Side-chain substitutions in a minibinder against a DUF433 domain-containing protein

A phenylalanine on a loop, just past the end of a helix, marked one edge of the binding site on the target, a DUF433 domain-containing protein. From there the site ran across helices bearing both nonpolar and charged side chains. Every structure and binding outcome described here was computed, not measured.

The target sequence was: MTVQALKKERTSHPYIVKNKDVCDGSPTIEGTRTRVIDIAIEYEVLGRSPDEIIGSHPHVSLYQIHDALSFYYENRDELDQKIKQDREFITILKGKFPSKMV

The starting binder, 65 residues long, was: NKEKRRMLERVKRIYRRLIKWDAHDLLLALAKEGKVGAKPTLKEKDEAEKGAKEWIDEVIRALEQ

Co-folded model of the target and the binder:
Amino acid sequence: MTVQALKKERTSHPYIVKNKDVCDGSPTIEGTRTRVIDIAIEYEVLGRSPDEIIGSHPHVSLYQIHDALSFYYENRDELDQKIKQDREFITILKGKFPSKMV
Amino acid sequence: NKEKRRMLERVKRIYRRLIKWDAHDLLLALAKEGKVGAKPTLKEKDEAEKGAKEWIDEVIRALEQ
């Protein structure tokens, strides 16, 4: 048993865990640093399919992606608030630091 | 100052999300101009992410000064 295993908190979703040493305890796919909210943004906001999401997360399987989305929908009110805050933040950044490629 | 430090910490914390989101916005803008299709190729996505990463890295450098 490792120190990482002792700090891991399991969730009601078999592949989603919380560990304060991994992404500050944010829900992640077990054995990875891939956060549920990252999967949710790619799927719900950016309109990427599960197959496309695997392309940017090569250590993650389709059943893990679907488990992360299930966790997202069960916790949608909280996670959507975080997504909205991130979107507002990038709008602020673009106002202060305009992209040269525009 | 404290505002710049707070922004820097947040940019670093959500760095990968900012890249993917800005790349998405760039691809949408190019699609509206007819320069990419409705379904971008892998190469077009990679180039958009590279451009987004370059911009975010410039933001970080500006906030660190």
């Amino acid at each position: 048993m490792t120190v990482q295993a002792l700090k891991k908190e399991r969730t009601s979703h078999p592949y989603i865990v919380k560990n304060k040493d991994v992404c500050d305890g944010s829900p992640t796919i077990e054995g990875t640093r891939t956060r549920v909210i990252d999967i949710a943004i790619e799927y719900e906001v950016l309109g990427r399919s599960p197959d496309e999401i695997i392309g940017s997360h090569p250590h993650v399987s389709l059943y893990q992606i679907h488990d992360a989305l299930s966790f997202y929908y069960e916790n949608r009110d909280e996670l959507d608030q975080k997504i909205k805050q991130d979107r507002e933040f990038i709008t602020i950044l673009k106002g202060k630091f305009p992209s040269k490629m525009v | 100052n404290k505002e710049k430090r707070r922004m820097l910490e947040r940019v670093k914390r959500i760095y990968r999300r900012l890249i993917k989101w800005d790349a998405h916005d760039l691809l949408l803008a190019l699609a509206k101009e007819g320069k990419v299709g409705a379904k971008p190729t892998l190469k077009e996505k990679d180039e958009a992410e590279k451009g987004a990463k370059e911009w975010i890295d410039e933001v970080i450098r500006a906030l660190e000064q």

The binder met the target through two helices. Each trial altered the working design, meaning the best variant up to that point, and was compared with it.

In trial 1, what happened to predicted binding with R17D and V59F was that it fell sharply. On the binder's first helix, R17 had formed salt bridges with target D38 and D86 and rested against I41. Aspartate paired with target R35 instead, but put a negative charge near D86. On the second helix, F59 reached target L93 as well as F97. The binder also shifted position, and neither substitution could be blamed alone.

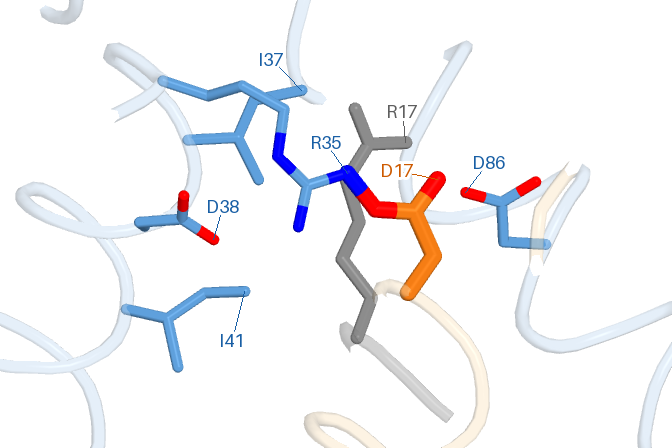
R17D is shown near target R35, D38 and D86, with the old side chain gray, the new one orange and target residues blue. Dashes in these pictures mark polar contacts in a single prediction; the text goes by what most predictions agree on, which may be fewer bonds.

Trial 2 introduced D22V, and the result was an improvement in predicted binding. This first-helix position gave up a salt bridge to target K94 for a light touch on I90, while binder K20 gained a salt bridge to target E42 and a hydrogen bond to S56. Valine may have suited the edge of the nonpolar patch better than a charge did. D22V entered the working design.

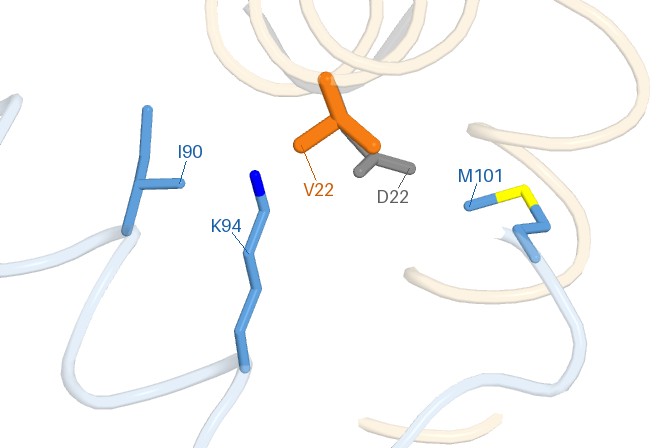
D22V is shown with target I90, K94 and M101.

With R17P and L63G in trial 3, the binder's modelled hold on the target loosened greatly. Proline touched target D38 but made neither of arginine's salt bridges, and glycine lost the second-helix contact that L63 had made with target F97. Both residues also tend to destabilize helices, which may have added to the cost.

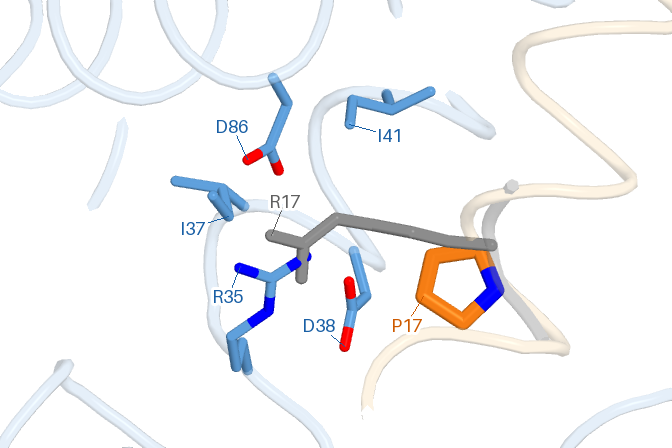
R17P is shown with target D38, I41 and D86.

With K20R in place in trial 4, the target was predicted to be engaged worse than by the working design. Arginine lay against target L46 and stayed near the like-charged R48, but lacked lysine's bonds to E42 and S56. Keeping the charge at this first-helix position did not keep its partners.

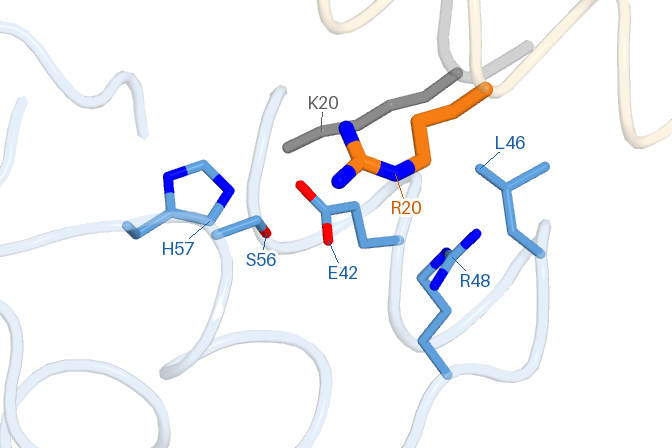
K20R is shown among target E42, L46, R48 and S56.

In trial 5, R10I with W21T was a large loss for predicted binding. On the first helix, W21 had spanned a broad target patch including I41, V45, I83 and I90, whereas the small threonine reached only I90. Isoleucine at position 10 still met target F89 but could not replace arginine's bonds to D86 and the Q85 backbone. Either loss could have mattered.

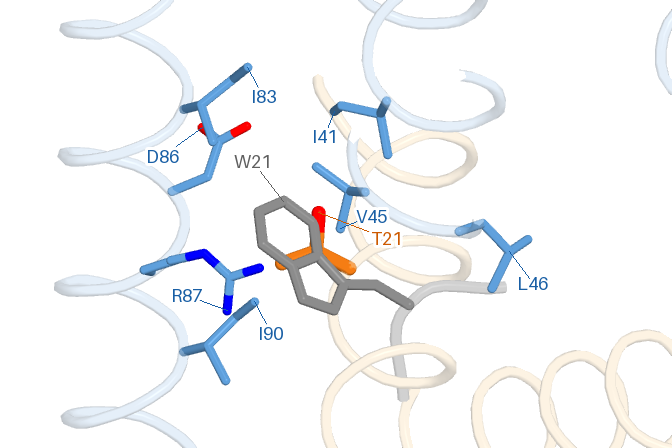
W21T is shown against target I41, V45, I83 and I90.

With E33F in trial 6, predicted binding went down. Neither side chain at this first-helix position made a lasting contact with the target, so direct contacts did not explain the result. Elsewhere, some contacts formed while binder R10 and K20 lost salt bridges.

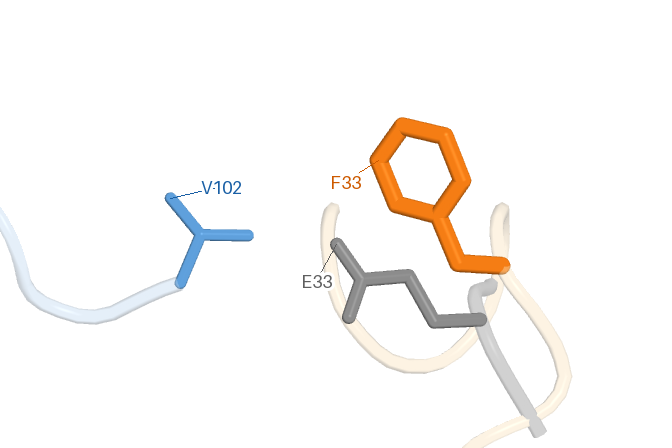
E33F is shown with target V102.

Introducing R10G and I14K in trial 7 brought a steep decline in predicted binding. Glycine lost arginine's links to target Q85 and D86 and only grazed F89. One helical turn along, lysine kept isoleucine's contact with target F89 and added a salt bridge to D86, which apparently could not offset the cost of the pair.

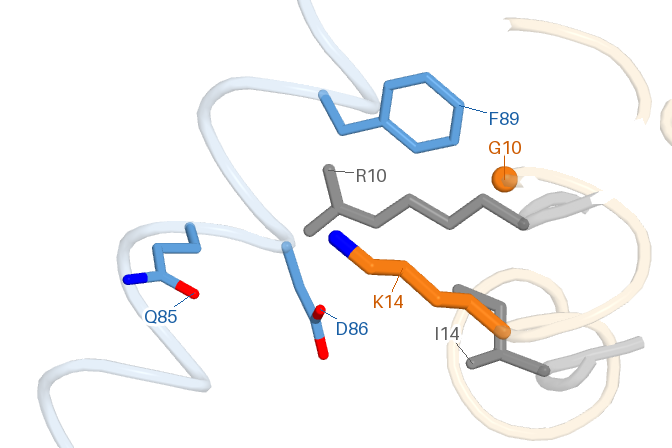
R10G and I14K are shown with target Q85, D86 and F89.

With R17E in trial 8, the computed hold on the target loosened greatly. Glutamate formed salt bridges with target R35 and K82, but surrendered those to D38 and D86 and sat near the negative charge of D86. This single substitution suggested that an acid suited position 17 poorly, even when it found partners of its own.

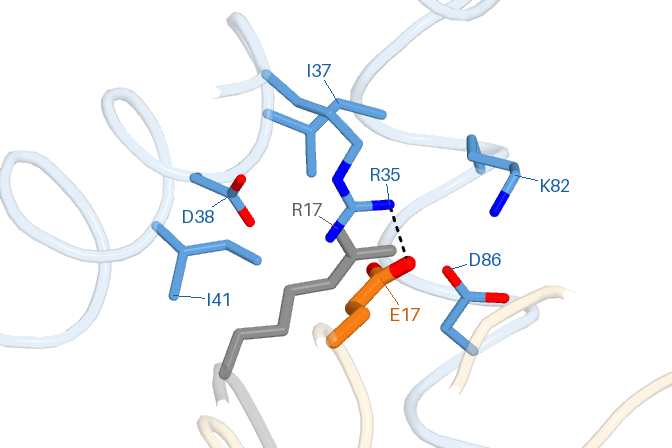
R17E is shown among target R35, D38, K82 and D86.

With K20L and W21L in place in trial 9, the target was engaged better than by the working design, according to the prediction. L20 lay across target D38, I41, E42 and L46, giving up lysine's polar bonds but removing a positive charge near R48. L21 covered less than tryptophan had, yet retained target I41, I83, R87 and I90. Nonpolar packing and reduced repulsion may have outweighed the losses, which included the bridge from binder R17 to target D38. Both substitutions were carried forward with D22V, their separate contributions unknown.

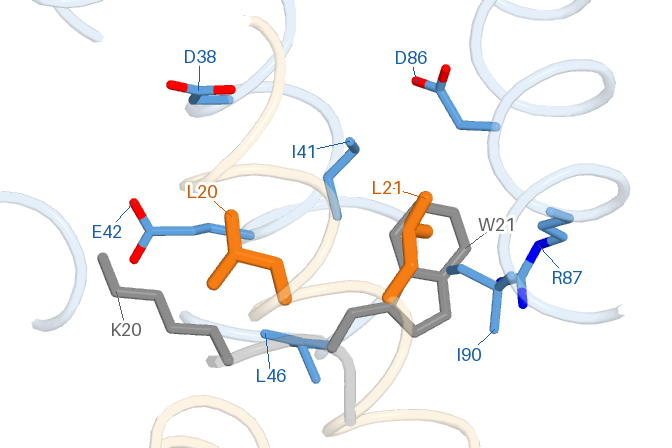
K20L and W21L are shown with target I41, E42, L46, R87 and I90.

In trial 10, L26I was predicted to be binding-neutral. This first-helix residue kept its contact with target M101 and added neighboring V102, without evident benefit. The working design retained leucine.

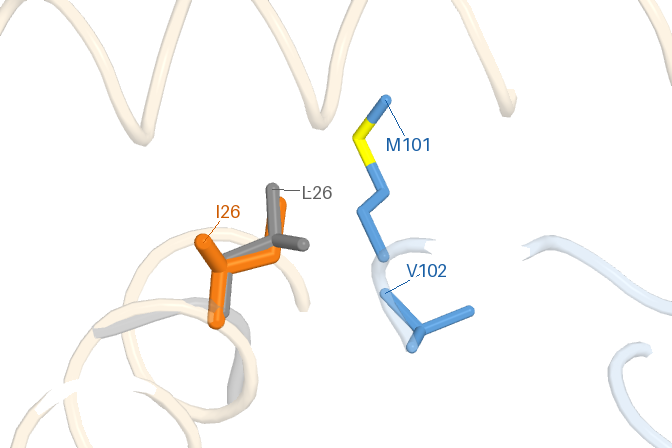
L26I is shown beside target M101 and V102.

What happened with V59E in trial 11 was that predicted binding dropped a long way. Glutamate still lay against target F97, as valine had, while binder M7 lost its contacts with target F89, L93 and K96. A plausible cause was the cost of taking a charged group out of water and setting it against an aromatic ring.

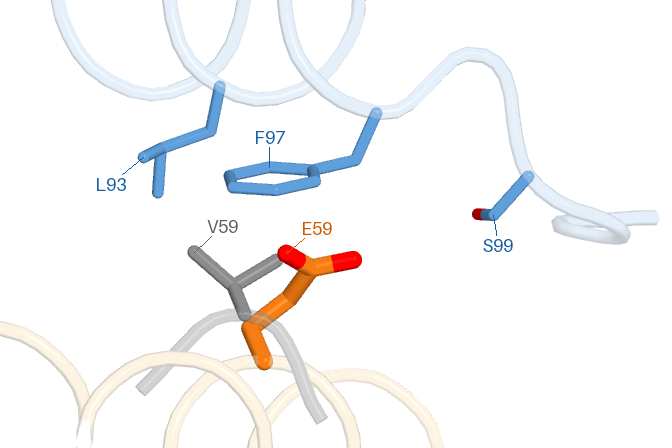
V59E is shown with target L93, F97 and S99.

Trial 12 introduced R13Y and produced no real shift in predicted binding. On the first helix, arginine had only brushed target D24 and R35. Tyrosine packed against both and made hydrogen bonds with target C23 and R35, but the added contacts brought no advantage, and it was not kept.

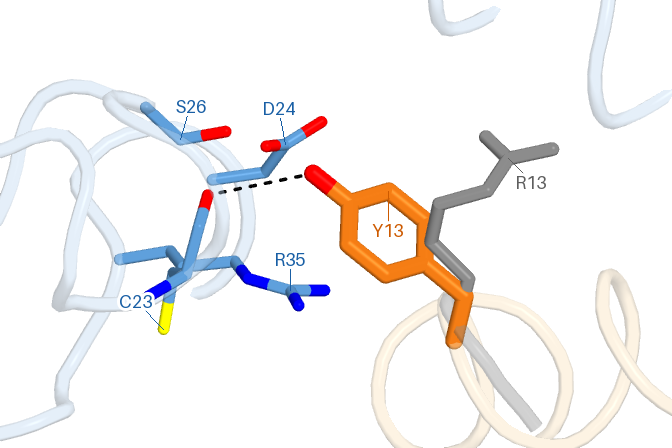
R13Y is shown with target C23, D24 and R35.

With A62L in trial 13, the binder's modelled hold was essentially unchanged. Alanine and leucine both met target F97 from the second helix, suggesting that the small side chain already sufficed. Alanine stayed.

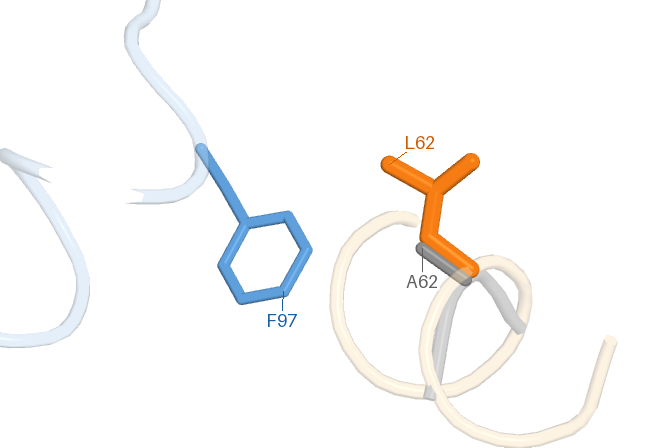
A62L is shown beside target F97.

With G51L in place in trial 14, the target was predicted to be engaged about as well as by the working design. Leucine turned a glancing contact between the second helix and target M101 into a fuller one. As with L26I, more packing on this end of the target seemed to add little, and the substitution was set aside.

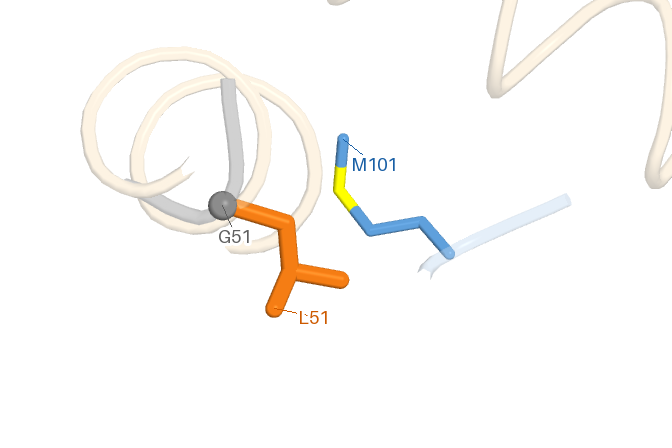
G51L is shown beside target M101.

In trial 15, L18Q with H24W was a heavy loss for predicted binding. On the first helix, L18 had rested on target F89 and I90, but glutamine kept only I90. Tryptophan at position 24 added target L46 to the existing V45 contact and lost histidine's hydrogen bond to R87. A polar amide on a nonpolar patch was one likely cost, although the two effects were not separated.

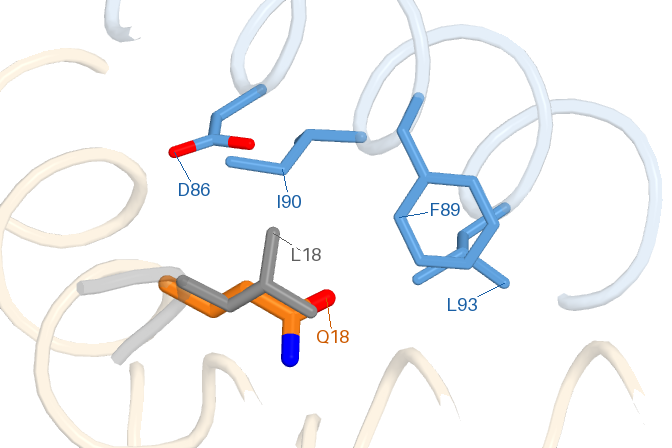
L18Q is shown with target F89, I90 and L93.

With G51A and W55Y in trial 16, predicted binding stayed about where it was. Alanine, like glycine, scarcely reached target M101. On the same helix, tyrosine kept tryptophan's hydrogen bond to the target F97 backbone and added one to that of L93, while losing packing against L93, K94 and F97. Neither substitution was adopted.

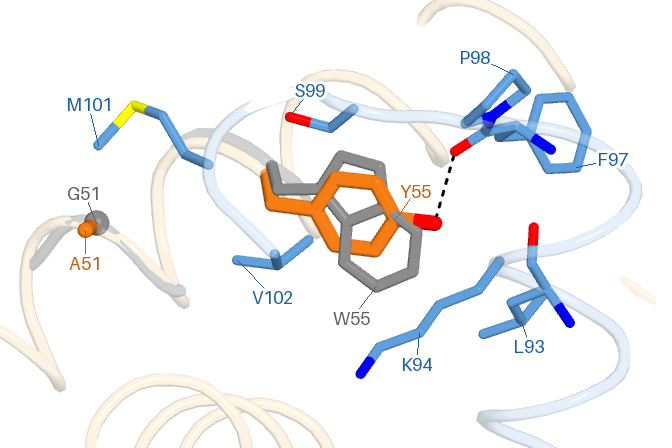
G51A and W55Y are shown with target L93, F97, S99 and M101.

Introducing W55Y alone in trial 17 gave no appreciable shift in predicted binding. Tyrosine again bonded to the backbone of target L93 and F97 and leaned on S99. The added hydrogen bond may have balanced the smaller ring's reduced packing. The working design kept tryptophan.

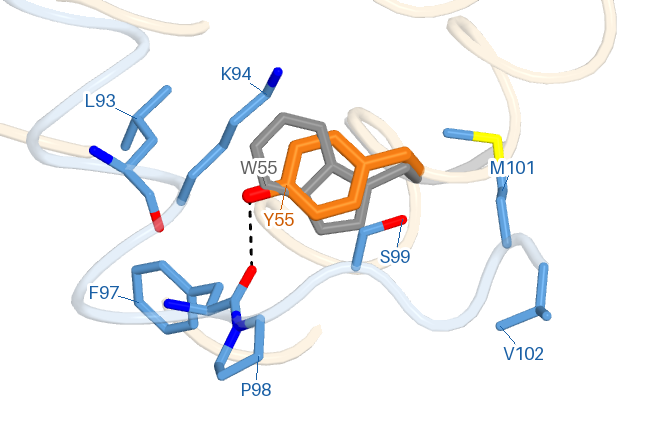
W55Y is shown with target L93, K94, F97 and S99.

With R17I and L27R in trial 18, the computed hold on the target loosened. Isoleucine kept the contact with target I41 but lost I37 and the salt bridge to D86. Farther along the first helix, L27 had skimmed target L46, whereas arginine found no stable partner. The decline fitted the other replacements of binder R17, though L27R may have contributed.

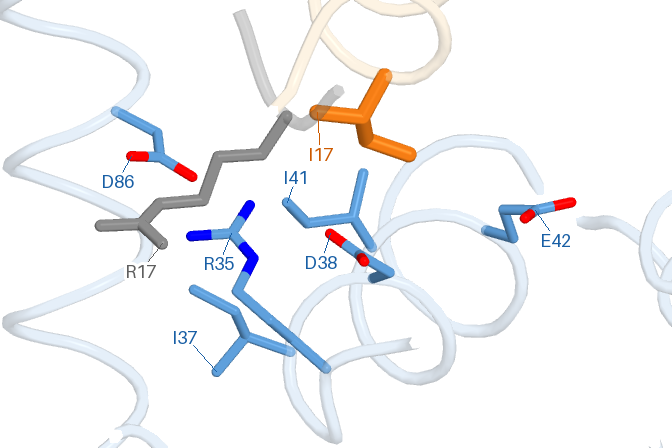
R17I is shown with target I37, I41 and D86.

The best design overall carried D22V, K20L and W21L. It had a confidently modelled interface and was predicted to bind far better than the starting binder.

Its sequence was: NKEKRRMLERVKRIYRRLILLVAHDLLLALAKEGKVGAKPTLKEKDEAEKGAKEWIDEVIRALEQ

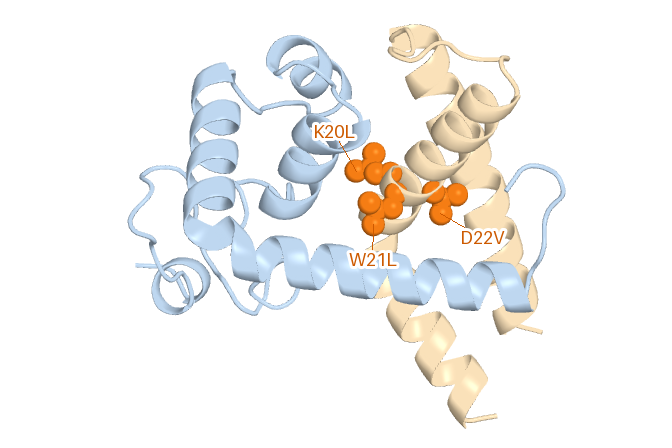
The whole final complex is shown with the target pale blue, the binder pale orange and the side chains that differ from the start as orange spheres.

Taken together, the predictions favored a first helix that laid nonpolar side chains at positions 7, 11 and 18 along target F89, I90 and L93. They preferred valine to aspartate at 22, and a pair of leucines at 20 and 21 around target I41. Among these nonpolar contacts, they favored arginine at 17, paired with target D86, since every variant that replaced it fared worse. Binder R10 lay against target F89 and was replaced only in pairs of substitutions, both unfavorable. Binder D25 bridged to target R87 and K94 but was never varied.

On the second helix, the predictions favored nonpolar residues at 59, 62 and 63 around target F97, and accepted either tryptophan or tyrosine at 55, both aromatic and able to donate a hydrogen bond to the target backbone. They argued most directly against an acid at 17 or 59, and less strongly against arginine at 20 or phenylalanine at 33. Paired substitutions also cautioned against proline or glycine at helical contact positions, and against polar replacements at 18 and 21. Extra contacts from positions 13, 26 and 51, or extra bulk at 62, brought no predicted gain.